Target: Antitoxin VbhA domain-containing protein, from Actinomycetes: MNTEPSYADLFAGLTIAQKWNVHNNIASHVLDGWAPDRDDIADLTALERGDIDGDEYVRRGLARVDARFPDA
Starting design, an antibody Fv with heavy and light variable domains, numbered sequentially along each chain: VH: EVQLVESGGGLVKPGGSLKLSCAASGFTFSKAWMSWVRQTPEKRLEWVAMIIPVLNAKYYPDSVKGRFTISRDNAKNTLYLQMSSLRSEDTAMYYCARSKGDHGFEYWGQGTLVTVSS VL: DIQMTQSPASQSASLGESVTITCLASQTISNSLAWYQQKPGKSPQLLIYAADNLEDGVPSRFSGSGSGTKFSFKISSLQAEDFVSYYCQQYDTLPLTFGGGTKLEIK

Backbone model:
């Protein structure tokens, strides 16, 4: 049985307008070859919700890159 | 011109299953926010499913969660609603609808009737 | 879930009169409120979005107002084709919810 990944839970608490903003942001970057994972989407929705600010969003993104390429 | 045409409605017994289709044209279907909205015999309007593109995020009210599944096929410009474990209270006209984040439902199909009766 | 309480459920009026329909939201929905018209045998048609913005092609005798929890929809100078049903709908938060509807009847 194939199960499609679902990110609906990450959008919990967002208004429709906020969901629209996150989905449109993702759509524009996917055309540039970005393949977001669940952590990327979690950070975008947290940023849109106001749980984190832009500096924290960037810090989390950089931490994921550092974890993937630790000796760069 | 935007067009939404529903099909697949019919008479079904309680506990049965039915799959609705909505053929879409006149817009970029793969980028659209699509919903199913139903209208009961008492004329009450009820949103029953939404699918949001790119991530295929799917949302349902508690009344149908676990029984209905929204899906889409971008190659065929078609939206689907798979309904299972149907109940008499699911009897309604089912509409396919498109929305934006700052609008309600700006386009509606003409509907397809689902009757759940013994 | 956000309950939308629409009133009145029905209203009689004469040609040329003005009518007002109201919707109350059980919690704030900001201005994310739509109004629909539904003619018999037809699907709903969007008239007003964001509480007070007329959809393109909608006559100016239709208007909306309100924000937060209290919203009004007004038809000025009623015409024969206006004696149909009207619904409000919040689109702030899932699940999306509709008012119970108002049937407008000619007196």
């Amino acid at each position: 049985m194939n199960t499609e990944p679902s990110y609906a839970d990450l959008f919990a608490g967002l208004t429709i307008a906020q969901k629209w903003n996150v989905h449109n942001n993702i759509a524009s970057h996917v055309l540039d070859g970005w393949a977001p994972d669940r952590d990327d989407i979690a950070d975008l929705t947290a940023l849109e919700r106001g749980d984190i600010d832009g500096d924290e969003y960037v810090r989390r993104g950089l931490a994921r890159v550092d974890a993937r390429f630790p000796d760069a | 011109e935007v067009q939404l045409v529903e099909s697949g409605g019919g008479l079904v017994k309680p506990g049965g299953s039915l799959k609705l289709s909505c053929a879409a044209s006149g817009f970029t279907f793969s980028k659209a926010w699509m919903s199913w909205v139903r209208q009961t015999p008492e004329k009450r309007l009820e949103w029953v499913a939404m699918i949001i593109p790119v991530l295929n995020a799917k949302y349902y009210p508690d009344s149908v969660k676990g029984r209905f599944t929204i899906s889409r096929d971008n190659a065929k410009n078609t939206l689907y609603l798979q309904m299972s474990s149907l109940r008499s209270e699911d009897t309604a006209m089912y509409y396919c609808a498109r929305s934006k984040g700052d609008h309600g439902f700006e386009y509606w199909g003409q509907g397809t009737l689902v009757t759940v009766s013994s | 879930d956000i309950q939308m309480t629409q009133s009145p459920a029905s209203q009689s009026a004469s040609l040329g009169e003005s009518v007002t329909i109201t919707c109350l939201a059980s919690q704030t929905i900001s201005n994310s409120l739509a109004w629909y018209q539904q003619k018999p045998g037809k699907s709903p048609q969007l008239l007003i979005y964001a509480a007070d913005n007329l959809e393109d092609g909608v006559p100016s005798r239709f208007s909306g107002s309100g924000s937060g929890t209290k919203f009004s929809f007004k038809i000025s100078s009623l015409q024969a084709e206006d004696f149909v049903s009207y619904y409000c709908q919040q689109y702030d938060t899932l699940p999306l919810t509709f008012g119970g509807g108002t049937k407008l009847e000619i007196k």
All structures and binding effects described here were computed, the effects from a model's own scoring of the interface, and none was measured in the laboratory.

Record for light p.Tyr91Phe + light p.Asp92Leu, both in the third light-chain loop, CDR-L3. Predicted outcome: gain of affinity, and the mutant became the best design so far. Tyr91 had made only marginal contact with target Ile16, whereas Phe91 rested firmly against it. Leu92 gained a contact with target Thr15 and kept the backbone-to-backbone hydrogen bond with Ile16 that Asp92 had made. Heavy Asp102 also reached target Ala17, and light Thr93 reached Thr15. Two less polar side chains probably suited the nonpolar surface of Ile16, but the substitutions were made together and their shares are unknown.

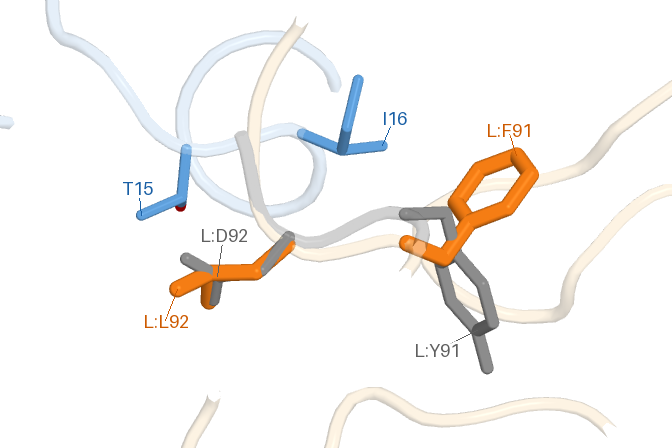
Light p.Tyr91Phe and p.Asp92Leu near target Thr15 and Ile16, with the old side chains in gray, the new ones in orange and the target in blue. These views use one predicted model apiece and draw its polar contacts as dashes; the text follows the consensus of the predictions, so the two can differ.

Heavy p.Tyr59Phe, in CDR-H2, removed one hydroxyl group and was predicted to render the binder less potent at binding the target. The best design so far was kept. Tyr59 had lain against target Ala8 and Lys19; Phe59 held both and added Phe11. Heavy Pro53 and Val54 gained contacts with target His23, while heavy Asp102 lost Ala17. The contacts mostly grew, so they do not explain the predicted loss.

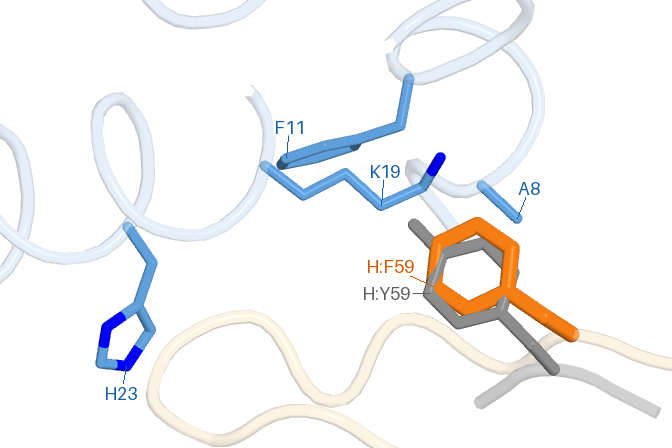
Heavy p.Tyr59Phe, with target Ala8, Phe11, Lys19 and His23.

The next mutant was heavy p.Ala57Ile + light p.Asn-free position 92, p.Leu92His. That is, Ala57 of CDR-H2 became Ile, and Leu92 of CDR-L3 became His. The modelled interface with the target was plausibly more stable, and this mutant became the best design so far. Ala57 had touched only target Ala8; the larger Ile57 also reached Phe11 and His23, and this added nonpolar surface probably helped. His92 kept both the contact with Thr15 and the backbone hydrogen bond with Ile16. Some contacts were lost elsewhere: heavy Leu55 with Phe11, heavy Asp102 with Ala17 and light Thr93 with Thr15. The two substitutions were not separated.

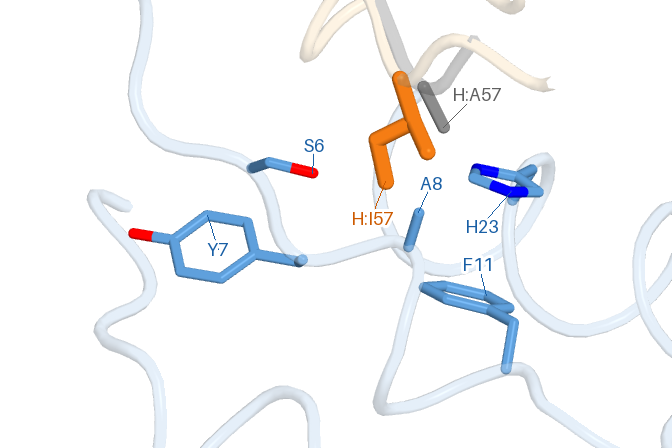
Heavy p.Ala57Ile, with target Ser6, Tyr7, Ala8, Phe11 and His23.

It was heavy p.Ile52Ser + heavy p.Leu55Ser, both in CDR-H2, whose consequences for binding were computed next: binding was predicted to worsen by a large margin. The best design so far was kept. Ile52 had sat against target His23, and Leu55 against Tyr7, Ile26 and Ile41. The model could not place the mutant reliably, so its new contacts cannot be read. Two small polar side chains in place of two larger nonpolar ones probably left less surface to bury, although the pair does not show which loss mattered more.

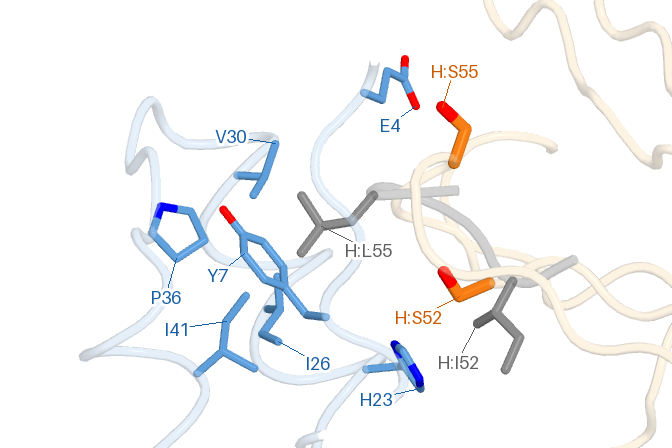
Heavy p.Ile52Ser and p.Leu55Ser, with target Glu4, Tyr7, His23, Ile26, Val30, Pro36 and Ile41.

When heavy p.Trp33Met, in CDR-H1, was applied, contact with the target was predicted to persist at about the same strength. The best design so far was kept. Trp33 had covered target Lys19, Trp20 and His23, while Met33 touched only Trp20. Its neighbors made new contacts: heavy Met50 with Ile16, and heavy Ile52 with Lys19 and Trp20. Heavy Val54 lost Val30 and heavy Tyr59 lost Ala8. The new contacts may have offset the lost ones.

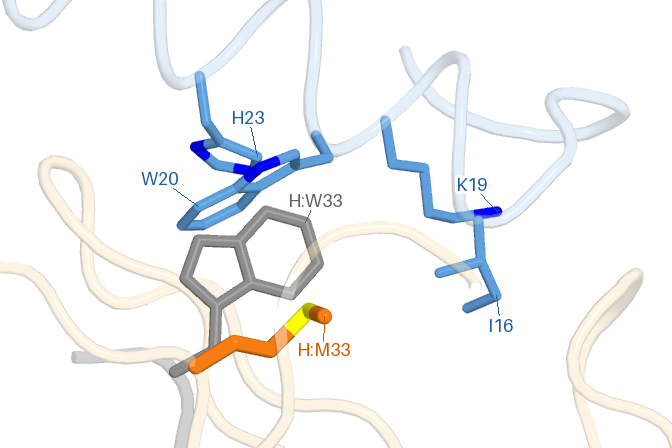
Heavy p.Trp33Met, with target Ile16, Lys19, Trp20 and His23.

The heavy p.Asn56Gly + heavy p.Asp102Gly form of the binder, changed in CDR-H2 and CDR-H3, was predicted to grip the target less tightly. The best design so far was kept. Asn56 had made only a fleeting contact with target Glu4, and Gly56 made none that lasted. Asp102 had rested on Ile16, where Gly102 left only a trace of contact. Heavy Lys100 also lost Trp20, while Val54 gained His23. Glycine has no side chain to offer, which fits the weaker contacts, but the blame cannot be divided between the two positions.

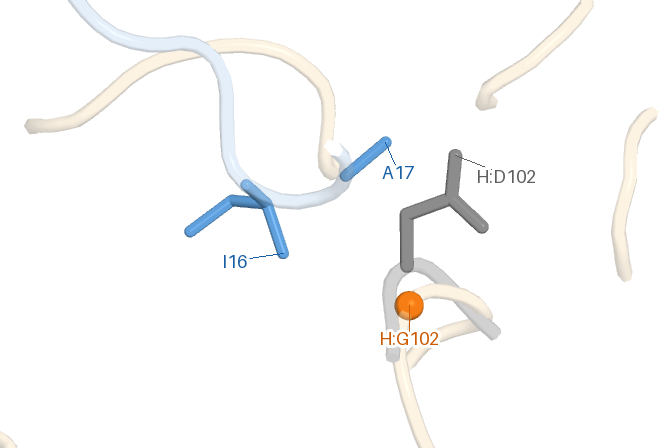
Heavy p.Asp102Gly, with target Ile16 and Ala17.

Record for heavy p.Tyr59Trp + light p.Leu96Lys, in CDR-H2 and CDR-L3. Predicted outcome: a large loss of affinity, so the best design so far was kept. Tyr59 had lain against target Ala8 and Lys19, and light Leu96 against Ile16. The mutant had no dependable modelled placement, so nothing can be said about its new contacts. A charged lysine was probably a poor partner for nonpolar Ile16, but the larger Trp59 arrived with it and may have contributed.

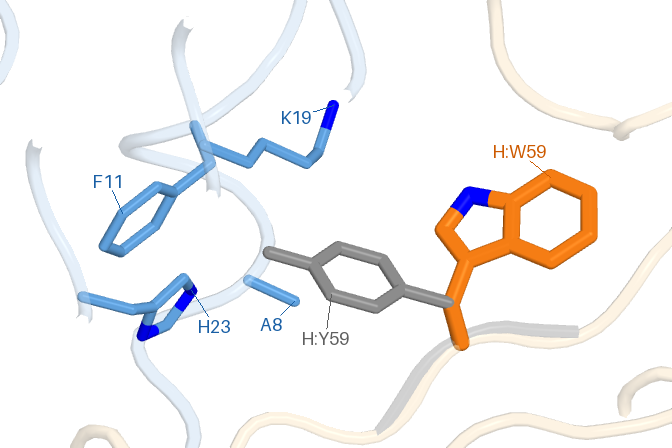
Heavy p.Tyr59Trp laid onto the earlier design's pose, with target Ala8, Phe11, Lys19 and His23.

Heavy p.Tyr59Phe was then tried again, now in a background carrying heavy Ile57 and light His92, and was predicted to render the binder more potent at binding the target. The mutant became the best design so far. As before, Phe59 kept target Ala8 and Lys19 and added Phe11, and heavy Val54 gained His23. The same substitution had been predicted to do harm in the earlier background, so its effect depended on its surroundings. The contacts do not show why.

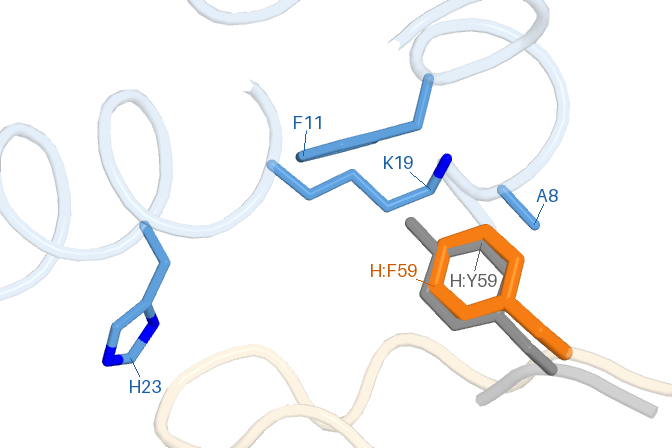
Heavy p.Tyr59Phe in the later background, with target Ala8, Phe11, Lys19 and His23.

With heavy p.Ile52Ala + heavy p.Phe59Tyr, both in CDR-H2, the modelled interface with the target was plausibly less stable. The best design so far was kept. Ala52 still touched target His23. Tyr59 held Ala8, Phe11 and Lys19 and added a hydrogen bond to His23. Among the neighbors, Val54 gained Ile26, Ile57 gained His23 and Asp102 gained Ala17, but Pro53 lost His23 and Lys100 lost Trp20. Alanine's smaller side chain may have cost some nonpolar contact, yet the list of contacts does not settle the matter.

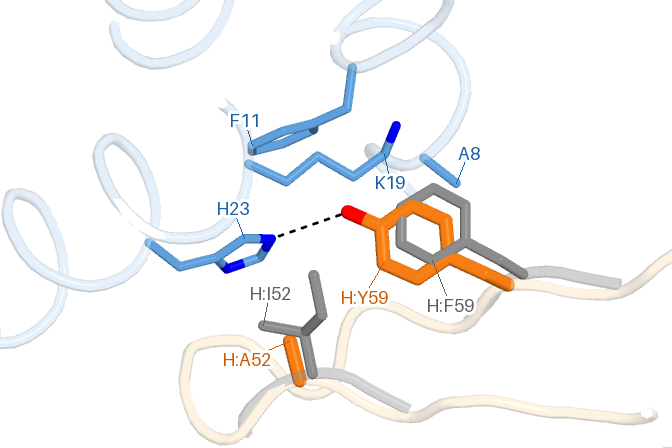
Heavy p.Ile52Ala and p.Phe59Tyr, with target Ala8, Phe11, Lys19 and His23.

It was heavy p.Ile52Thr + light p.His92Leu, in CDR-H2 and CDR-L3, whose consequences were computed next: binding was predicted to improve. The mutant became the best design so far. Thr52 kept Ile52's contact with target His23 and added a hydrogen bond to it, which a polar side chain can do and isoleucine's cannot. That bond probably helped. Leu92 kept the contact with Thr15 and the backbone hydrogen bond with Ile16. Heavy Trp33 gained a hydrogen bond to Asn24, Pro53 a backbone hydrogen bond to His23, and Val54 a contact with Leu31, while Val54 lost His23 and Leu55 lost Tyr7. The two substitutions were not tested apart.

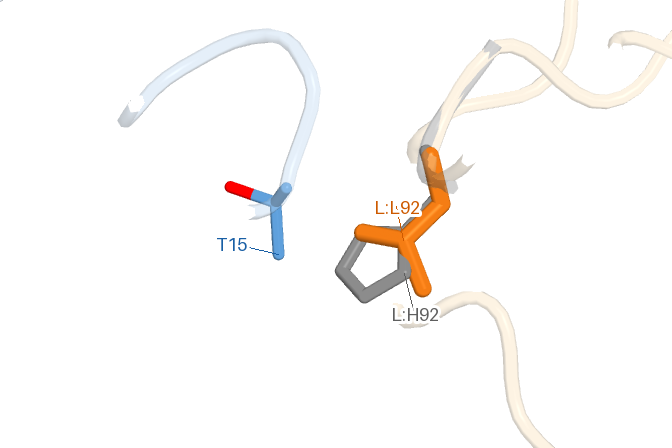
Light p.His92Leu, with target Thr15.

When heavy p.Pro53Gly + light p.Phe91Gly, in CDR-H2 and CDR-L3, were applied, contact with the target was predicted to persist, about as strong as before. The best design so far was kept. Gly53 lost the side-chain contact with target His23 but kept the backbone hydrogen bond, which needs no side chain. Gly91 was left with only a slight contact with Ile16. Heavy Lys100 lost Trp20 and Leu55 gained Ala27. The retained hydrogen bond may have limited the damage, though one substitution could also have masked the other.

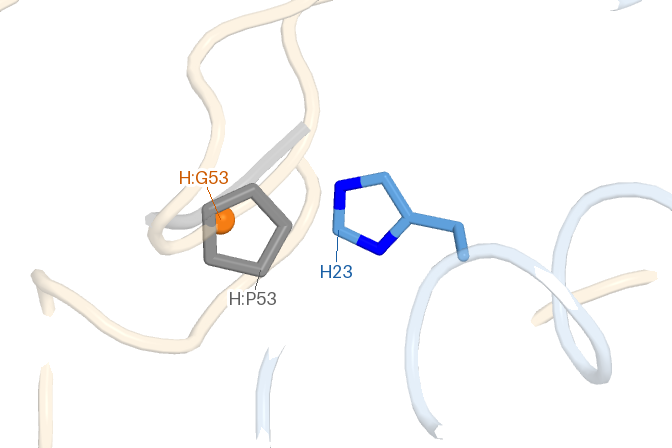
Heavy p.Pro53Gly, with target His23.

The heavy p.Phe59Met form of the binder, changed in CDR-H2, was predicted to grip the target less tightly. The best design so far was kept. Phe59 had covered target Ala8, Phe11 and Lys19, whereas Met59 touched only Lys19. Heavy Lys100 also lost Trp20. Methionine is nonpolar but not aromatic, and it probably could not replace the phenylalanine ring here.

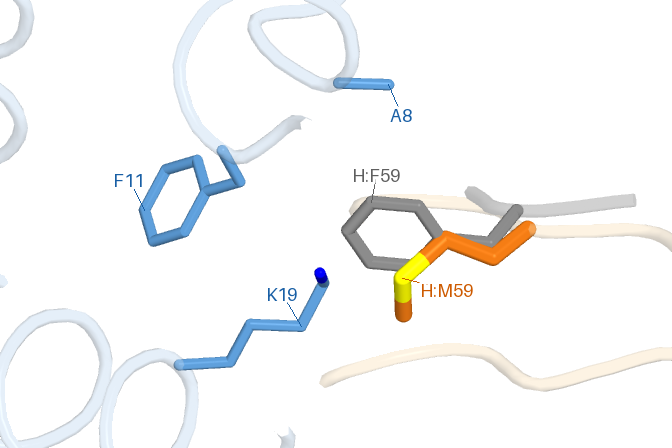
Heavy p.Phe59Met, with target Ala8, Phe11 and Lys19.

Record for heavy p.Pro53Ser + light p.Leu96Gly, in CDR-H2 and CDR-L3. Predicted outcome: loss of affinity, so the best design so far was kept. Pro53 had given target His23 both a side-chain contact and a backbone hydrogen bond; Ser53 only grazed His23 and Asn24. Light Leu96 had rested on Ile16, and Gly96 held nothing steadily. Heavy Leu55 gained a backbone hydrogen bond to His23, but Trp33 lost its bond to Asn24 and Lys100 lost Trp20. Removing leucine's nonpolar side chain probably hurt, although the serine cannot be cleared of a share.

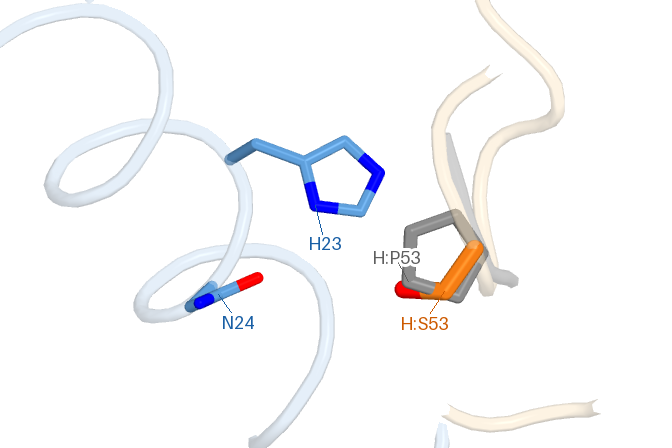
Heavy p.Pro53Ser, with target His23 and Asn24.

Light p.Phe91Tyr + light p.Leu94Arg, both in CDR-L3, were predicted to render the binder far less potent at binding the target. The best design so far was kept. Phe91 and Leu94 had both rested on target Ile16. The mutant could not be positioned with any certainty, so its contacts are unknown. A charged arginine probably fitted poorly against nonpolar Ile16, but this mutant does not isolate it from the tyrosine.

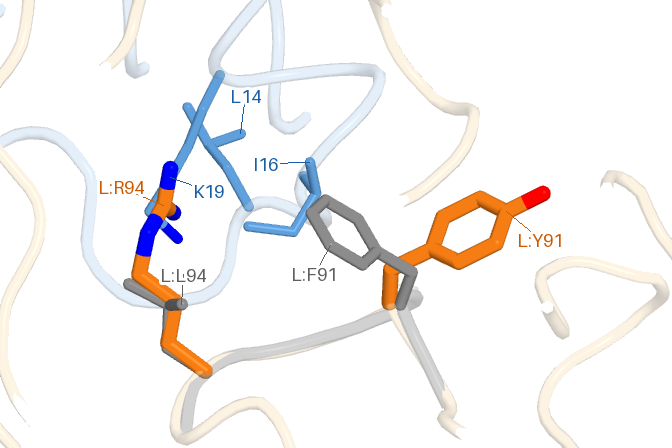
Light p.Phe91Tyr and p.Leu94Arg laid onto the earlier design's pose, with target Leu14, Ile16 and Lys19.

With heavy p.Val54Ala + light p.Leu94Val, in CDR-H2 and CDR-L3, the modelled interface with the target was plausibly far less stable. The best design so far was kept. Val54 had covered target Ala27, Val30 and Leu31, and Ala54 kept only Ala27. Val94 made just a faint contact with Ile16 and Lys19, where Leu94 had been firm on Ile16. Heavy Pro53 lost its backbone hydrogen bond to His23, Asp102 lost Ile16, and Leu55 gained a backbone hydrogen bond to His23. Both new side chains were smaller and probably buried less nonpolar surface, but their effects were not separated.

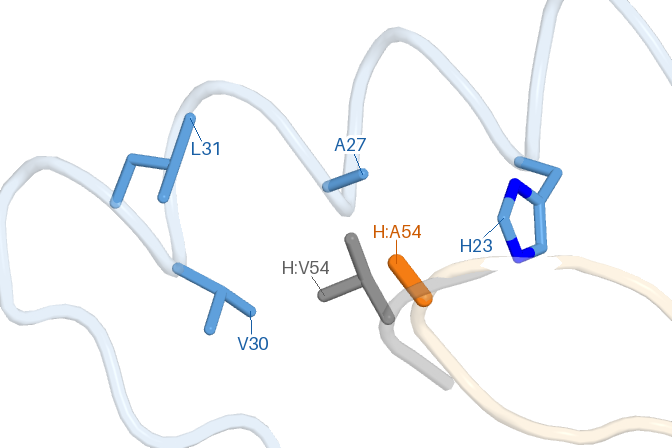
Heavy p.Val54Ala, with target His23, Ala27, Val30 and Leu31.

The overall best was the mutant that introduced heavy Thr52 and restored light Leu92. It differed from the starting design by heavy p.Ile52Thr + heavy p.Ala57Ile + heavy p.Tyr59Phe + light p.Tyr91Phe + light p.Asp92Leu, and its predicted binding was far better than the start's.
Final design, heavy and light variable domains: VH: EVQLVESGGGLVKPGGSLKLSCAASGFTFSKAWMSWVRQTPEKRLEWVAMITPVLNIKFYPDSVKGRFTISRDNAKNTLYLQMSSLRSEDTAMYYCARSKGDHGFEYWGQGTLVTVSS VL: DIQMTQSPASQSASLGESVTITCLASQTISNSLAWYQQKPGKSPQLLIYAADNLEDGVPSRFSGSGSGTKFSFKISSLQAEDFVSYYCQQFLTLPLTFGGGTKLEIK

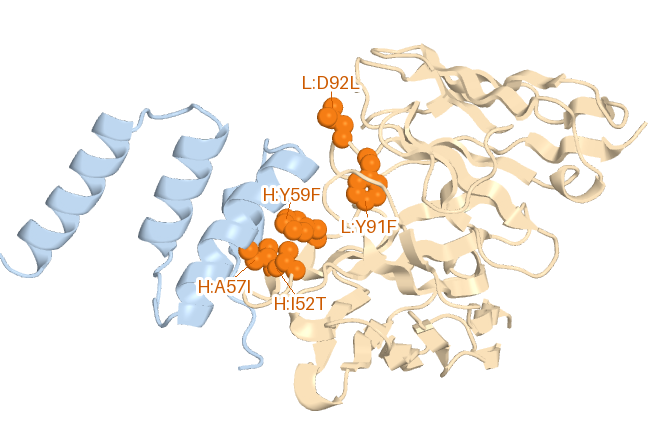
The whole final complex, with the target in pale blue, the binder in pale orange and the side chains that differ from the start as orange spheres.

For this target, the predictions favor a nonpolar CDR-L3 against target Ile16. Leucine is the safest choice at light 94 and 96: every mutant that changed either one was predicted to be worse, though always with a second substitution present. Lysine, arginine and glycine there are best avoided. Light 91 is less settled, since Phe came in with a gain but Gly, paired with another change, cost little. Light 92 kept its backbone hydrogen bond with Ile16 as Asp, Leu or His, so its side chain remains an open choice.

On the heavy chain, CDR-H2 carries most of the interface. The predictions favor Val54 and Leu55 as nonpolar contacts, with Ile57 and Phe59 beside target Ala8 and Phe11. Phe59 is favored only in the later background, and Met was worse there. Thr52 pairs a small side chain with a hydrogen bond to His23; Ser and Ala did worse at that position, but each came with another change. At 53, keeping the backbone hydrogen bond to His23 seems more important than keeping proline. Trp33 could become Met at little predicted cost, and Asp102 is better kept than cut to glycine, with the caveat that Asn56 changed alongside it. Lys58 formed a salt bridge with target Glu4 and was never varied, so keeping it is sensible but untested.